User: The target is small ribosomal subunit protein bS16c: MVKLRLKRYGRKQQNTYRIVAIDAQSRREGRALEEVGFYNLRKDQTQLDILAIVNLIREGAQPTETVYDILRKAGIFERIKANP
The starting antibody Fv is: VH: DVQLQESGPSLVKPSQTLSLTCSVTGDSISDDRWSWIRKFPGNRLEYMGYVNSSGNSNYNPSLKSRISITRDTSKNQYYLDLNSVTTEDTATYYCANLRESYWGQGTLVTVSA VL: DIVLTQSPATLSVTPGNSVSLSCRASQSVGAELHWYQQKSHESPRLLIKYASILESGIPSRFSGSGSGTDFTLSINSVETEDFGMYFCQQMKSDLFTFGGGTKLEIK

Modelled complex:
Amino acid sequence: MVKLRLKRYGRKQQNTYRIVAIDAQSRREGRALEEVGFYNLRKDQTQLDILAIVNLIREGAQPTETVYDILRKAGIFERIKANP
Amino acid sequence: DVQLQESGPSLVKPSQTLSLTCSVTGDSISDDRWSWIRKFPGNRLEYMGYVNSSGNSNYNPSLKSRISITRDTSKNQYYLDLNSVTTEDTATYYCANLRESYWGQGTLVTVSA
Amino acid sequence: DIVLTQSPATLSVTPGNSVSLSCRASQSVGAELHWYQQKSHESPRLLIKYASILESGIPSRFSGSGSGTDFTLSINSVETEDFGMYFCQQMKSDLFTFGGGTKLEIK
Repeated sequence: MVKLRLKRYGRKQQNTYRIVAIDAQSRREGRALEEVGFYNLRKDQTQLDILAIVNLIREGAQPTETVYDILRKAGIFERIKANP
Repeated sequence: DVQLQESGPSLVKPSQTLSLTCSVTGDSISDDRWSWIRKFPGNRLEYMGYVNSSGNSNYNPSLKSRISITRDTSKNQYYLDLNSVTTEDTATYYCANLRESYWGQGTLVTVSA
Repeated sequence: DIVLTQSPATLSVTPGNSVSLSCRASQSVGAELHWYQQKSHESPRLLIKYASILESGIPSRFSGSGSGTDFTLSINSVETEDFGMYFCQQMKSDLFTFGGGTKLEIK
């Protein structure tokens, strides 16, 4: 099972994160399979690899709650289409 | 794989509190939103509410005065308490993560004198 | 709250024929809408996620279309195993909601 989650990037007080695809079968800190975005919590700023994220969701990737909200704000779900 | 299992009484008397537990295995409940849903006789589904990744809850306004949804991340469980039940609360109760579409098997709770 | 209105409430069909089920939202949900099948005494089964993505393991005779407020679940060549209840569910608002359901039954 692949999850889309935030991983902290930089210093703790900067609240800067990467959005990563992680294999949840990894028991602990799953090694990131792919980095698909950047999120600055303090500034509410995002930079997303939209094509990669949409493809991952089509393949069954599961966003955590916080990532889901970021993706919704970015309009990702309106861009999903039924394409094999 | 993620699995959800409801547990609790199948029969509750009117005016009592209905209390259910959802046990989650295969993933931690800490980083996600976890919900309770019920299906009435006649097949209508009602979303009851959630507890989220911050431990905060929100509830269907029709239930807000009687409902509590809480969690215990150390046990990987979350809970439903529905106070002051009536026969109209007879339903099959499901725990679920609706964004990822994980559902428990459901538990029928009958409210009867 | 976002109200989901499903129509028809009951749809009678002869196996082999195709059907379409409607779900209308009172305000836009974008593509944050799932379709479920529920048979008696079972948990809901996800068929279509995000309006149009077929869930793994679901037969290709199922498909979903639409965005915003108007959504359709289509079943090509209905099989006897397809009879049961069908629900749409939105995830746009903070409190999710379900449609009232469509019962698919044998004609």
Where do they meet?

Advisor: The site spans the target's helical residues I57, Y68, F77 and I80, charged neighbors including E65 and R72, the loop around Q62, and strand residue K3. All structures and outcomes here are computed, not measured. Numbering runs sequentially along each chain; antibody residues carry VH or VL, and unprefixed residues are the target's. Each mutant is compared with the incumbent, the best design so far.

User: What does VH D31Q/R33M do?

Advisor: It comes out far behind in the prediction, with no reliable pose. In CDR-H1, VH D31 makes a backbone hydrogen bond with E65, and VH R33 a salt bridge to it. Methionine cannot pair with that acid, a plausible cost, though the mutations are not separated.

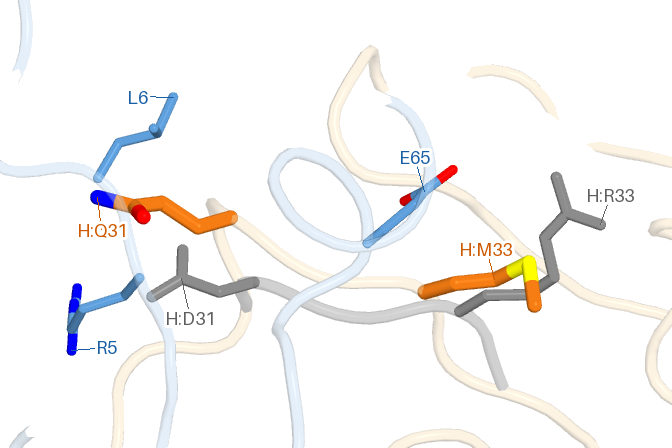
VH D31Q/R33M near target R5, L6 and E65, with old side chains gray, new ones orange and target residues blue. Only one of the repeated predictions is pictured each time, with dashes for its possible hydrogen bonds; some don't hold up in repeat predictions, and the text doesn't count them.

User: And VH S53G with VL S52N?

Advisor: Predicted affinity is much lower. VH S53 in CDR-H2 hydrogen-bonds to E65, and VL S52 in CDR-L2 to the A82 backbone. Glycine removes a hydroxyl and asparagine adds bulk, but without a dependable pose the cause is unclear.

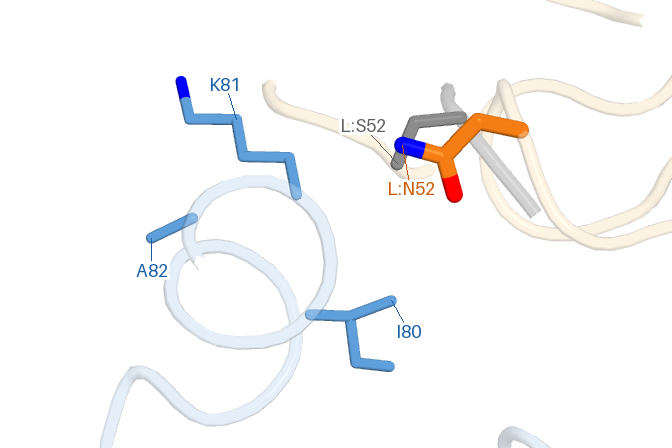
VL S52N beside target I80, K81 and A82.

User: How about VH R33D with VL Y50D?

Advisor: The calculation strongly disfavors it and settles on no pose. Aspartate replaces both E65's positive partner and a CDR-L2 ring resting against I57, Y68, F77 and I80. Charge repulsion and lost hydrophobic packing could each contribute.

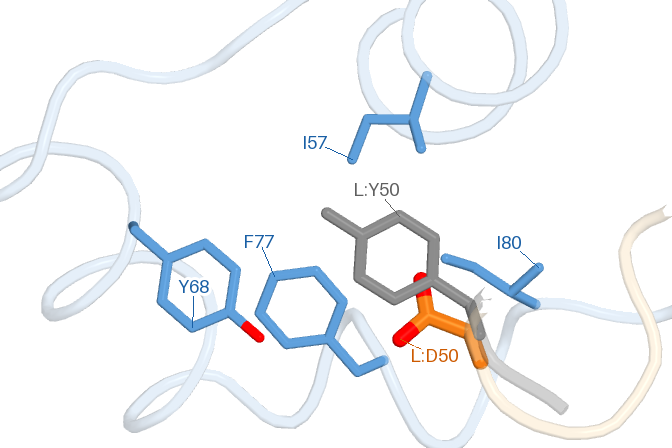
VL Y50D overlaid on the incumbent's pose, with target I57, Y68, F77 and I80.

User: VH R33N with VL I53M?

Advisor: This is predicted to diminish binding sharply, leaving no trustworthy placement. VL I53, in CDR-L2, lies against R58 and I80. Methionine keeps that position hydrophobic, whereas asparagine forfeits the E65 salt bridge. Every VH R33 replacement so far fares badly, suggesting its charge matters, though each has a companion mutation.

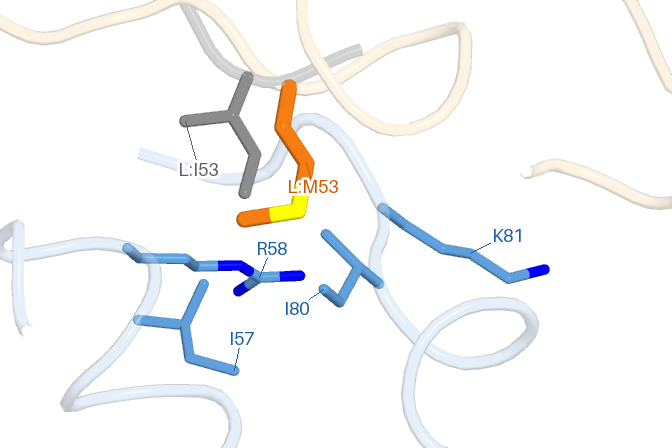
VL I53M overlaid on the incumbent's pose, with target I57, R58, I80 and K81.

User: What about VH D31E with VL I53L?

Advisor: It comes out ahead in the prediction and becomes the incumbent. The longer VH E31 keeps the backbone bond with E65 and reaches R5 for a salt bridge. VL L53 retains R58 and I80 while adding I57. Nearby, VL A31 gains contact with E78, and VL S52 bonds to the I80 backbone. Either mutation, or both, could supply the gain.

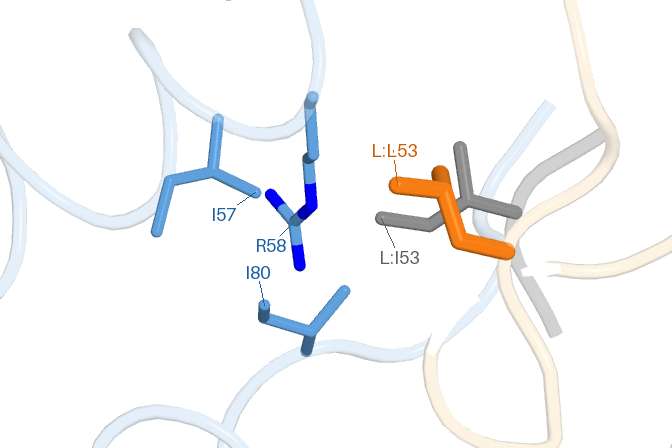
VL I53L among target I57, R58 and I80.

User: Next, VL A31N/S52V?

Advisor: Predicted affinity is about the same, so the incumbent stays. In CDR-L1, VL N31 keeps alanine's contact with F77 and bonds to its backbone, but gives up E78. VL V52 trades the I80 backbone bond for packing against I80, K81 and A82. These exchanges may cancel.

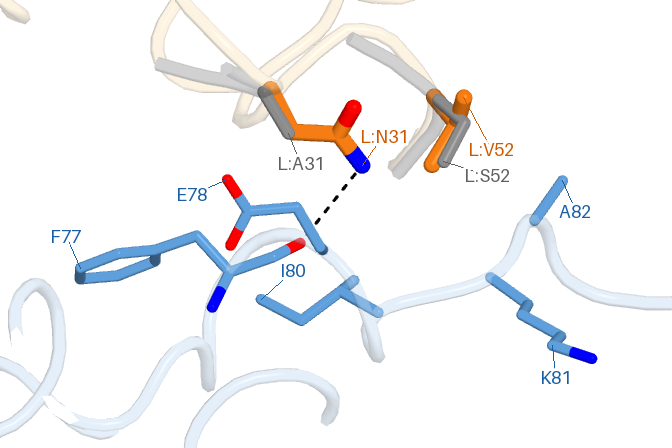
VL A31N/S52V alongside target F77, E78, I80, K81 and A82.

User: What happens with VH E31K/R99N?

Advisor: It falls far behind in the prediction, and no convincing pose emerges. Lysine puts a positive charge where glutamate pairs with R5. In CDR-H3, VH R99 lies against Y68 and pairs with D69, although near the like-charged R72; asparagine is shorter and neutral. Either change could be responsible.

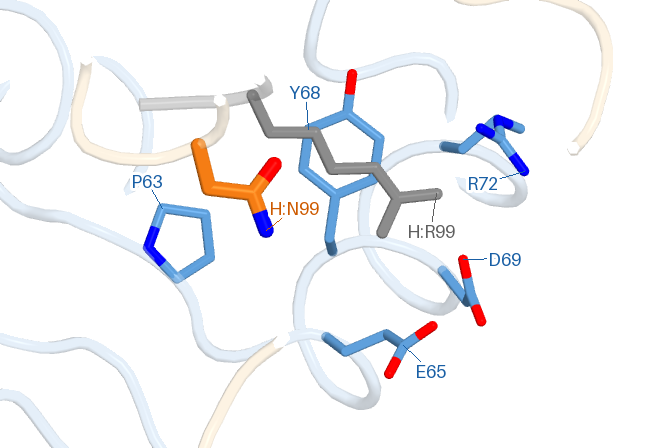
VH R99N overlaid on the incumbent's pose, with target P63, E65, Y68, D69 and R72.

User: And VH S53T alone?

Advisor: It is disfavored by the calculation. Serine nestles against E65 and hydrogen-bonds to it, whereas threonine hardly reaches it. The hydroxyl survives, so the added methyl probably spoils the local geometry. Elsewhere, VL Y50 loses Y68 while VL M91 picks it up.

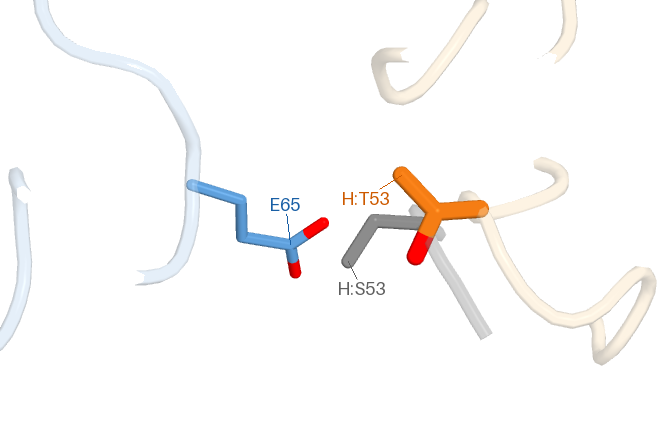
VH S53T next to target E65.

User: VH G26P/N52Y?

Advisor: Predicted affinity drops steeply, with no credible pose. VH G26 in CDR-H1 has no steady target contact, and VH N52 in CDR-H2 only grazes E65, so lost contacts explain little. Proline may strain its loop, or tyrosine may crowd E65.

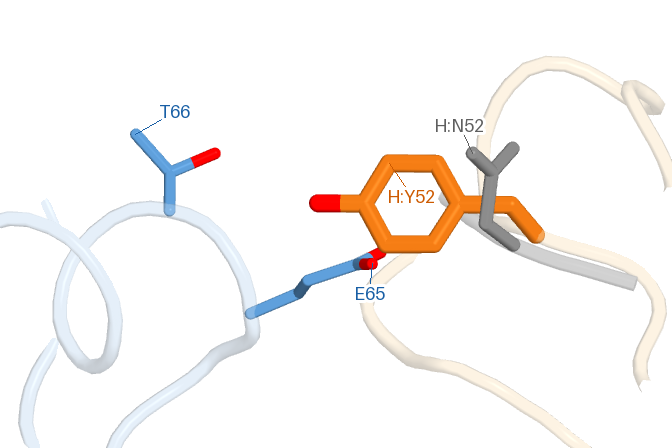
VH N52Y overlaid on the incumbent's pose, with target E65 and T66.

User: How does VH E100N fare?

Advisor: It is predicted to boost binding and takes over as incumbent. This CDR-H3 glutamate only rests against Q62. Asparagine keeps that contact and adds a hydrogen bond to the P63 backbone, likely because its amide can donate where a carboxylate cannot. VL K92 also gains a backbone bond to R72, while VL S52 loses its bond to I80.

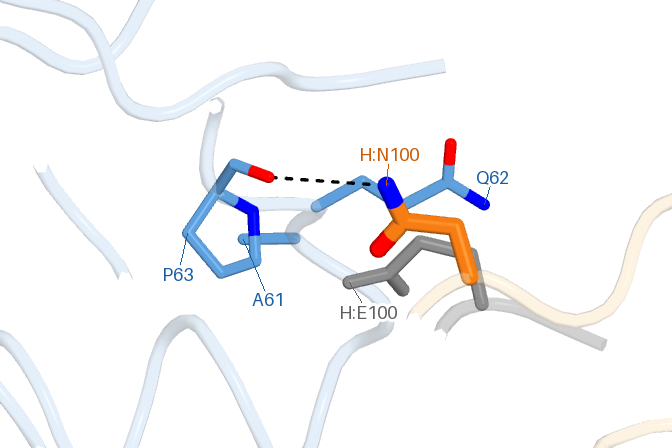
VH E100N beside target A61, Q62 and P63.

User: Now VH R99Q with VL G30P?

Advisor: The pair comes out behind in the prediction. VH Q99 keeps Y68 and removes the like charge near R72, but loses the D69 salt bridge. VL P30 in CDR-L1, like glycine, only brushes E78. The backbone bonds from VL M91 and VL K92 to R72 also disappear, so the cost cannot be pinned on D69.

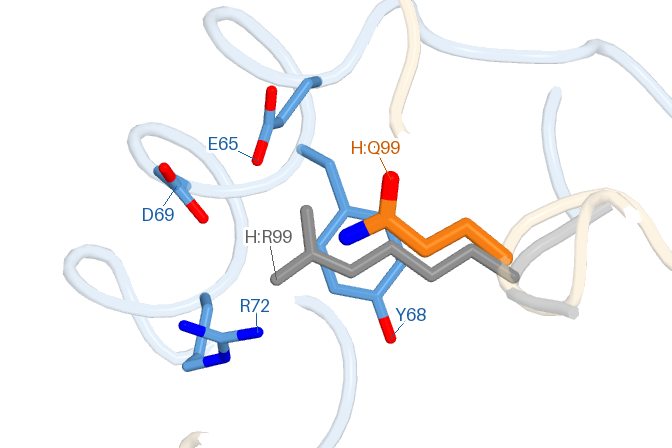
VH R99Q with target E65, Y68, D69 and R72.

User: What about VL M91N?

Advisor: It comes out about level in the prediction and is not carried forward. Both residues at this CDR-L3 position make a backbone hydrogen bond with R72, which may explain why the side chain can change. Elsewhere, VL A31 gains K81 while VL Y50 loses I57.

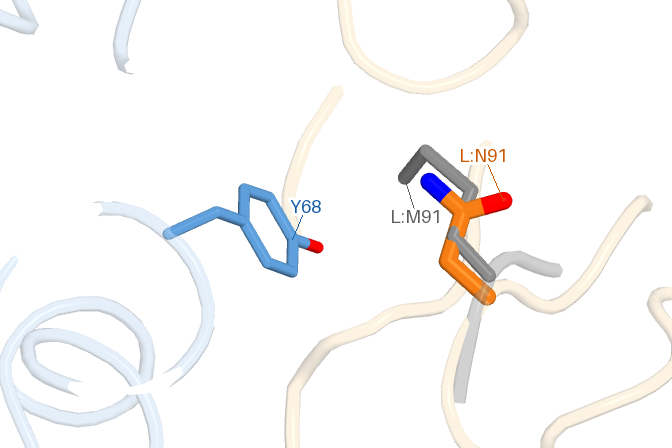
VL M91N near target Y68.

User: And VH S53N/R99I?

Advisor: Predicted affinity is essentially unchanged, and the incumbent remains. VH N53 keeps a backbone bond and packing with E65 and adds a hydrogen bond to T66. VH I99 lies against E65 and Y68, with neither the D69 salt bridge nor the like charge near R72. That bridge appears dispensable, at least in this combination.

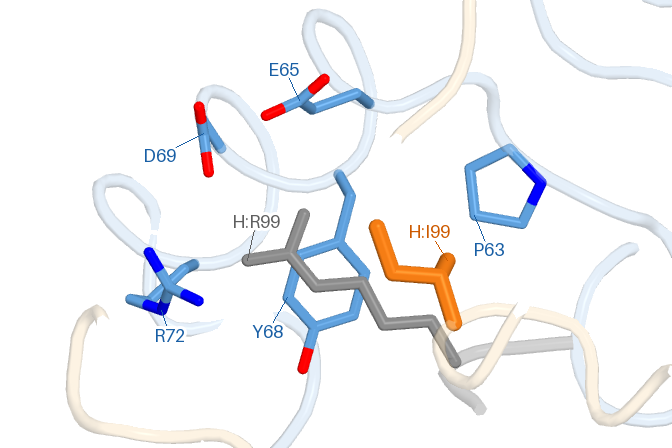
VH R99I with target P63, E65, Y68, D69 and R72.

User: VH E31D with VL K49Y?

Advisor: This mutant is heavily disfavored by the calculation. Back at aspartate, VH position 31 loses its hold on R5, T64 and E65. Framework VL K49 only skims I57 and G60, and tyrosine does little more at I57 and F77. VH N100 also loses its P63 bond. The shorter acid plausibly hurts, but the tyrosine may share responsibility.

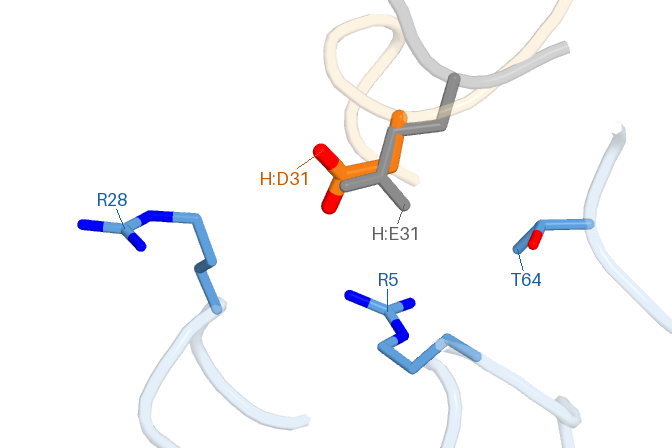
VH E31D near target R5, R28 and T64.

User: What does VL A31W do?

Advisor: It is predicted to diminish binding greatly. Tryptophan retains alanine's contacts with F77 and E78 and adds K81, yet across the interface VH R99 loses its D69 salt bridge and VH N100 its P63 bond. The bulky ring may shift the whole Fv, so local packing costs distant contacts.

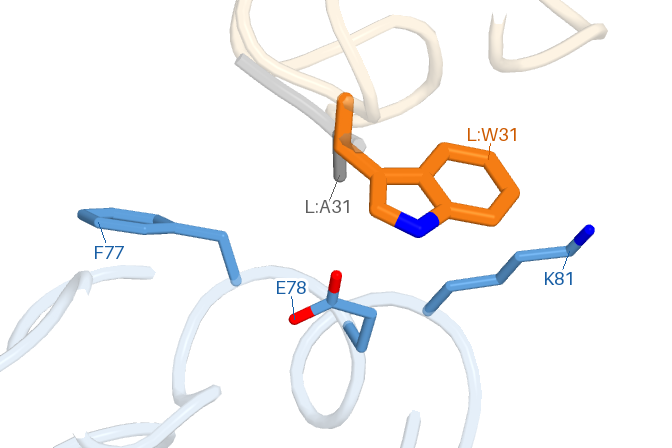
VL A31W against target F77, E78 and K81.

User: How about VH S53N with VL Y50R?

Advisor: Predicted affinity is far lower, and the pose is unresolved. VH S53N, at the E65 contact, is tolerated alongside VH R99I, so suspicion falls on VL Y50R. It puts a charge where tyrosine covers I57, F77 and I80, which probably suits that hydrophobic patch poorly.

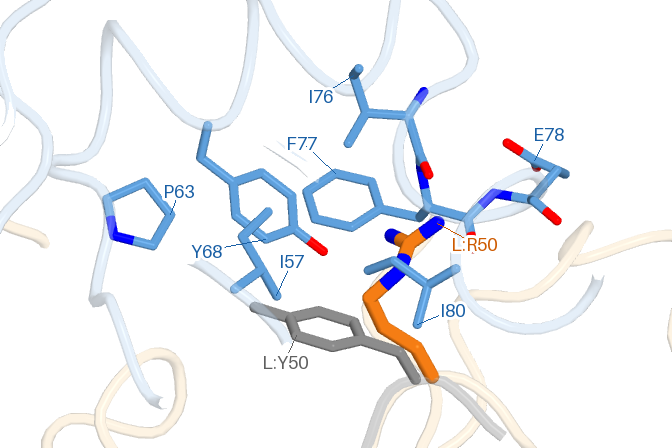
VL Y50R overlaid on the incumbent's pose, with target residues including I57, Y68, F77 and I80.

User: And VH S53G with VL L53V?

Advisor: It lands behind in the prediction. Glycine gives up serine's hydrogen bonds to E65, while the shorter valine leaves I57 and R58 and scarcely meets I80. VH E31 also loses its backbone bond with E65. Both mutations thin the interface, and their effects cannot be separated.

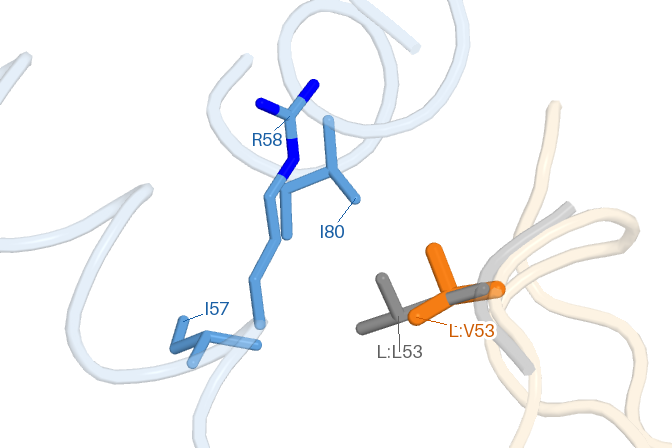
VL L53V with target I57, R58 and I80.

User: Which design is best overall?

Advisor: The one carrying VH D31E/E100N and VL I53L. It comes out far ahead of the start in the prediction, with a moderately confident interface.
Its sequence is: VH: DVQLQESGPSLVKPSQTLSLTCSVTGDSISEDRWSWIRKFPGNRLEYMGYVNSSGNSNYNPSLKSRISITRDTSKNQYYLDLNSVTTEDTATYYCANLRNSYWGQGTLVTVSA VL: DIVLTQSPATLSVTPGNSVSLSCRASQSVGAELHWYQQKSHESPRLLIKYASLLESGIPSRFSGSGSGTDFTLSINSVETEDFGMYFCQQMKSDLFTFGGGTKLEIK

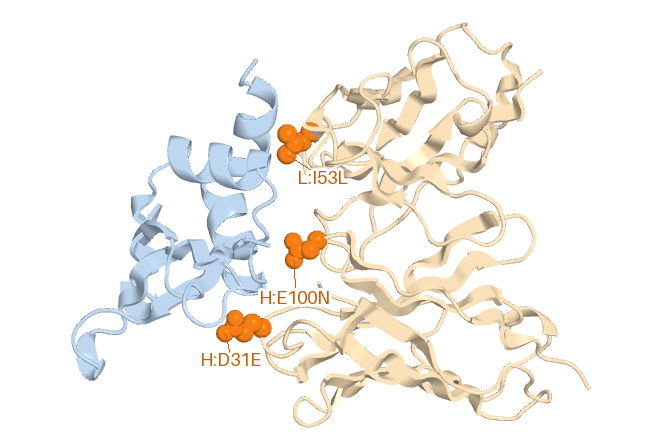
The final complex, with the target pale blue, the binder pale orange and side chains that differ from the start as orange spheres.

User: What does this target want from a binder?

Advisor: The predictions favor a polar grip around E65: arginine at VH 33 to pair with it, serine at VH 53 to hydrogen-bond to it, and glutamate at VH 31, long enough to reach R5. At VH 100 they favor an amide that can bond to the P63 backbone. Over the hydrophobic patch of I57, F77 and I80, they favor tyrosine at VL 50 and leucine at VL 53. VH D27 with K3, VH Y102 with Q62, and VL E32 with Y68 and R72 also contribute contacts, but go untested. VL 91 tolerates asparagine, and VH 99 accepts isoleucine alongside VH S53N.

The clearest things to avoid are tryptophan at VL 31 and threonine at VH 53. On evidence from paired mutations only, the predictions also disfavor removing the positive charge at VH 33, charging VL 50, shortening VL 53, and shortening or reversing the charge of VH 31.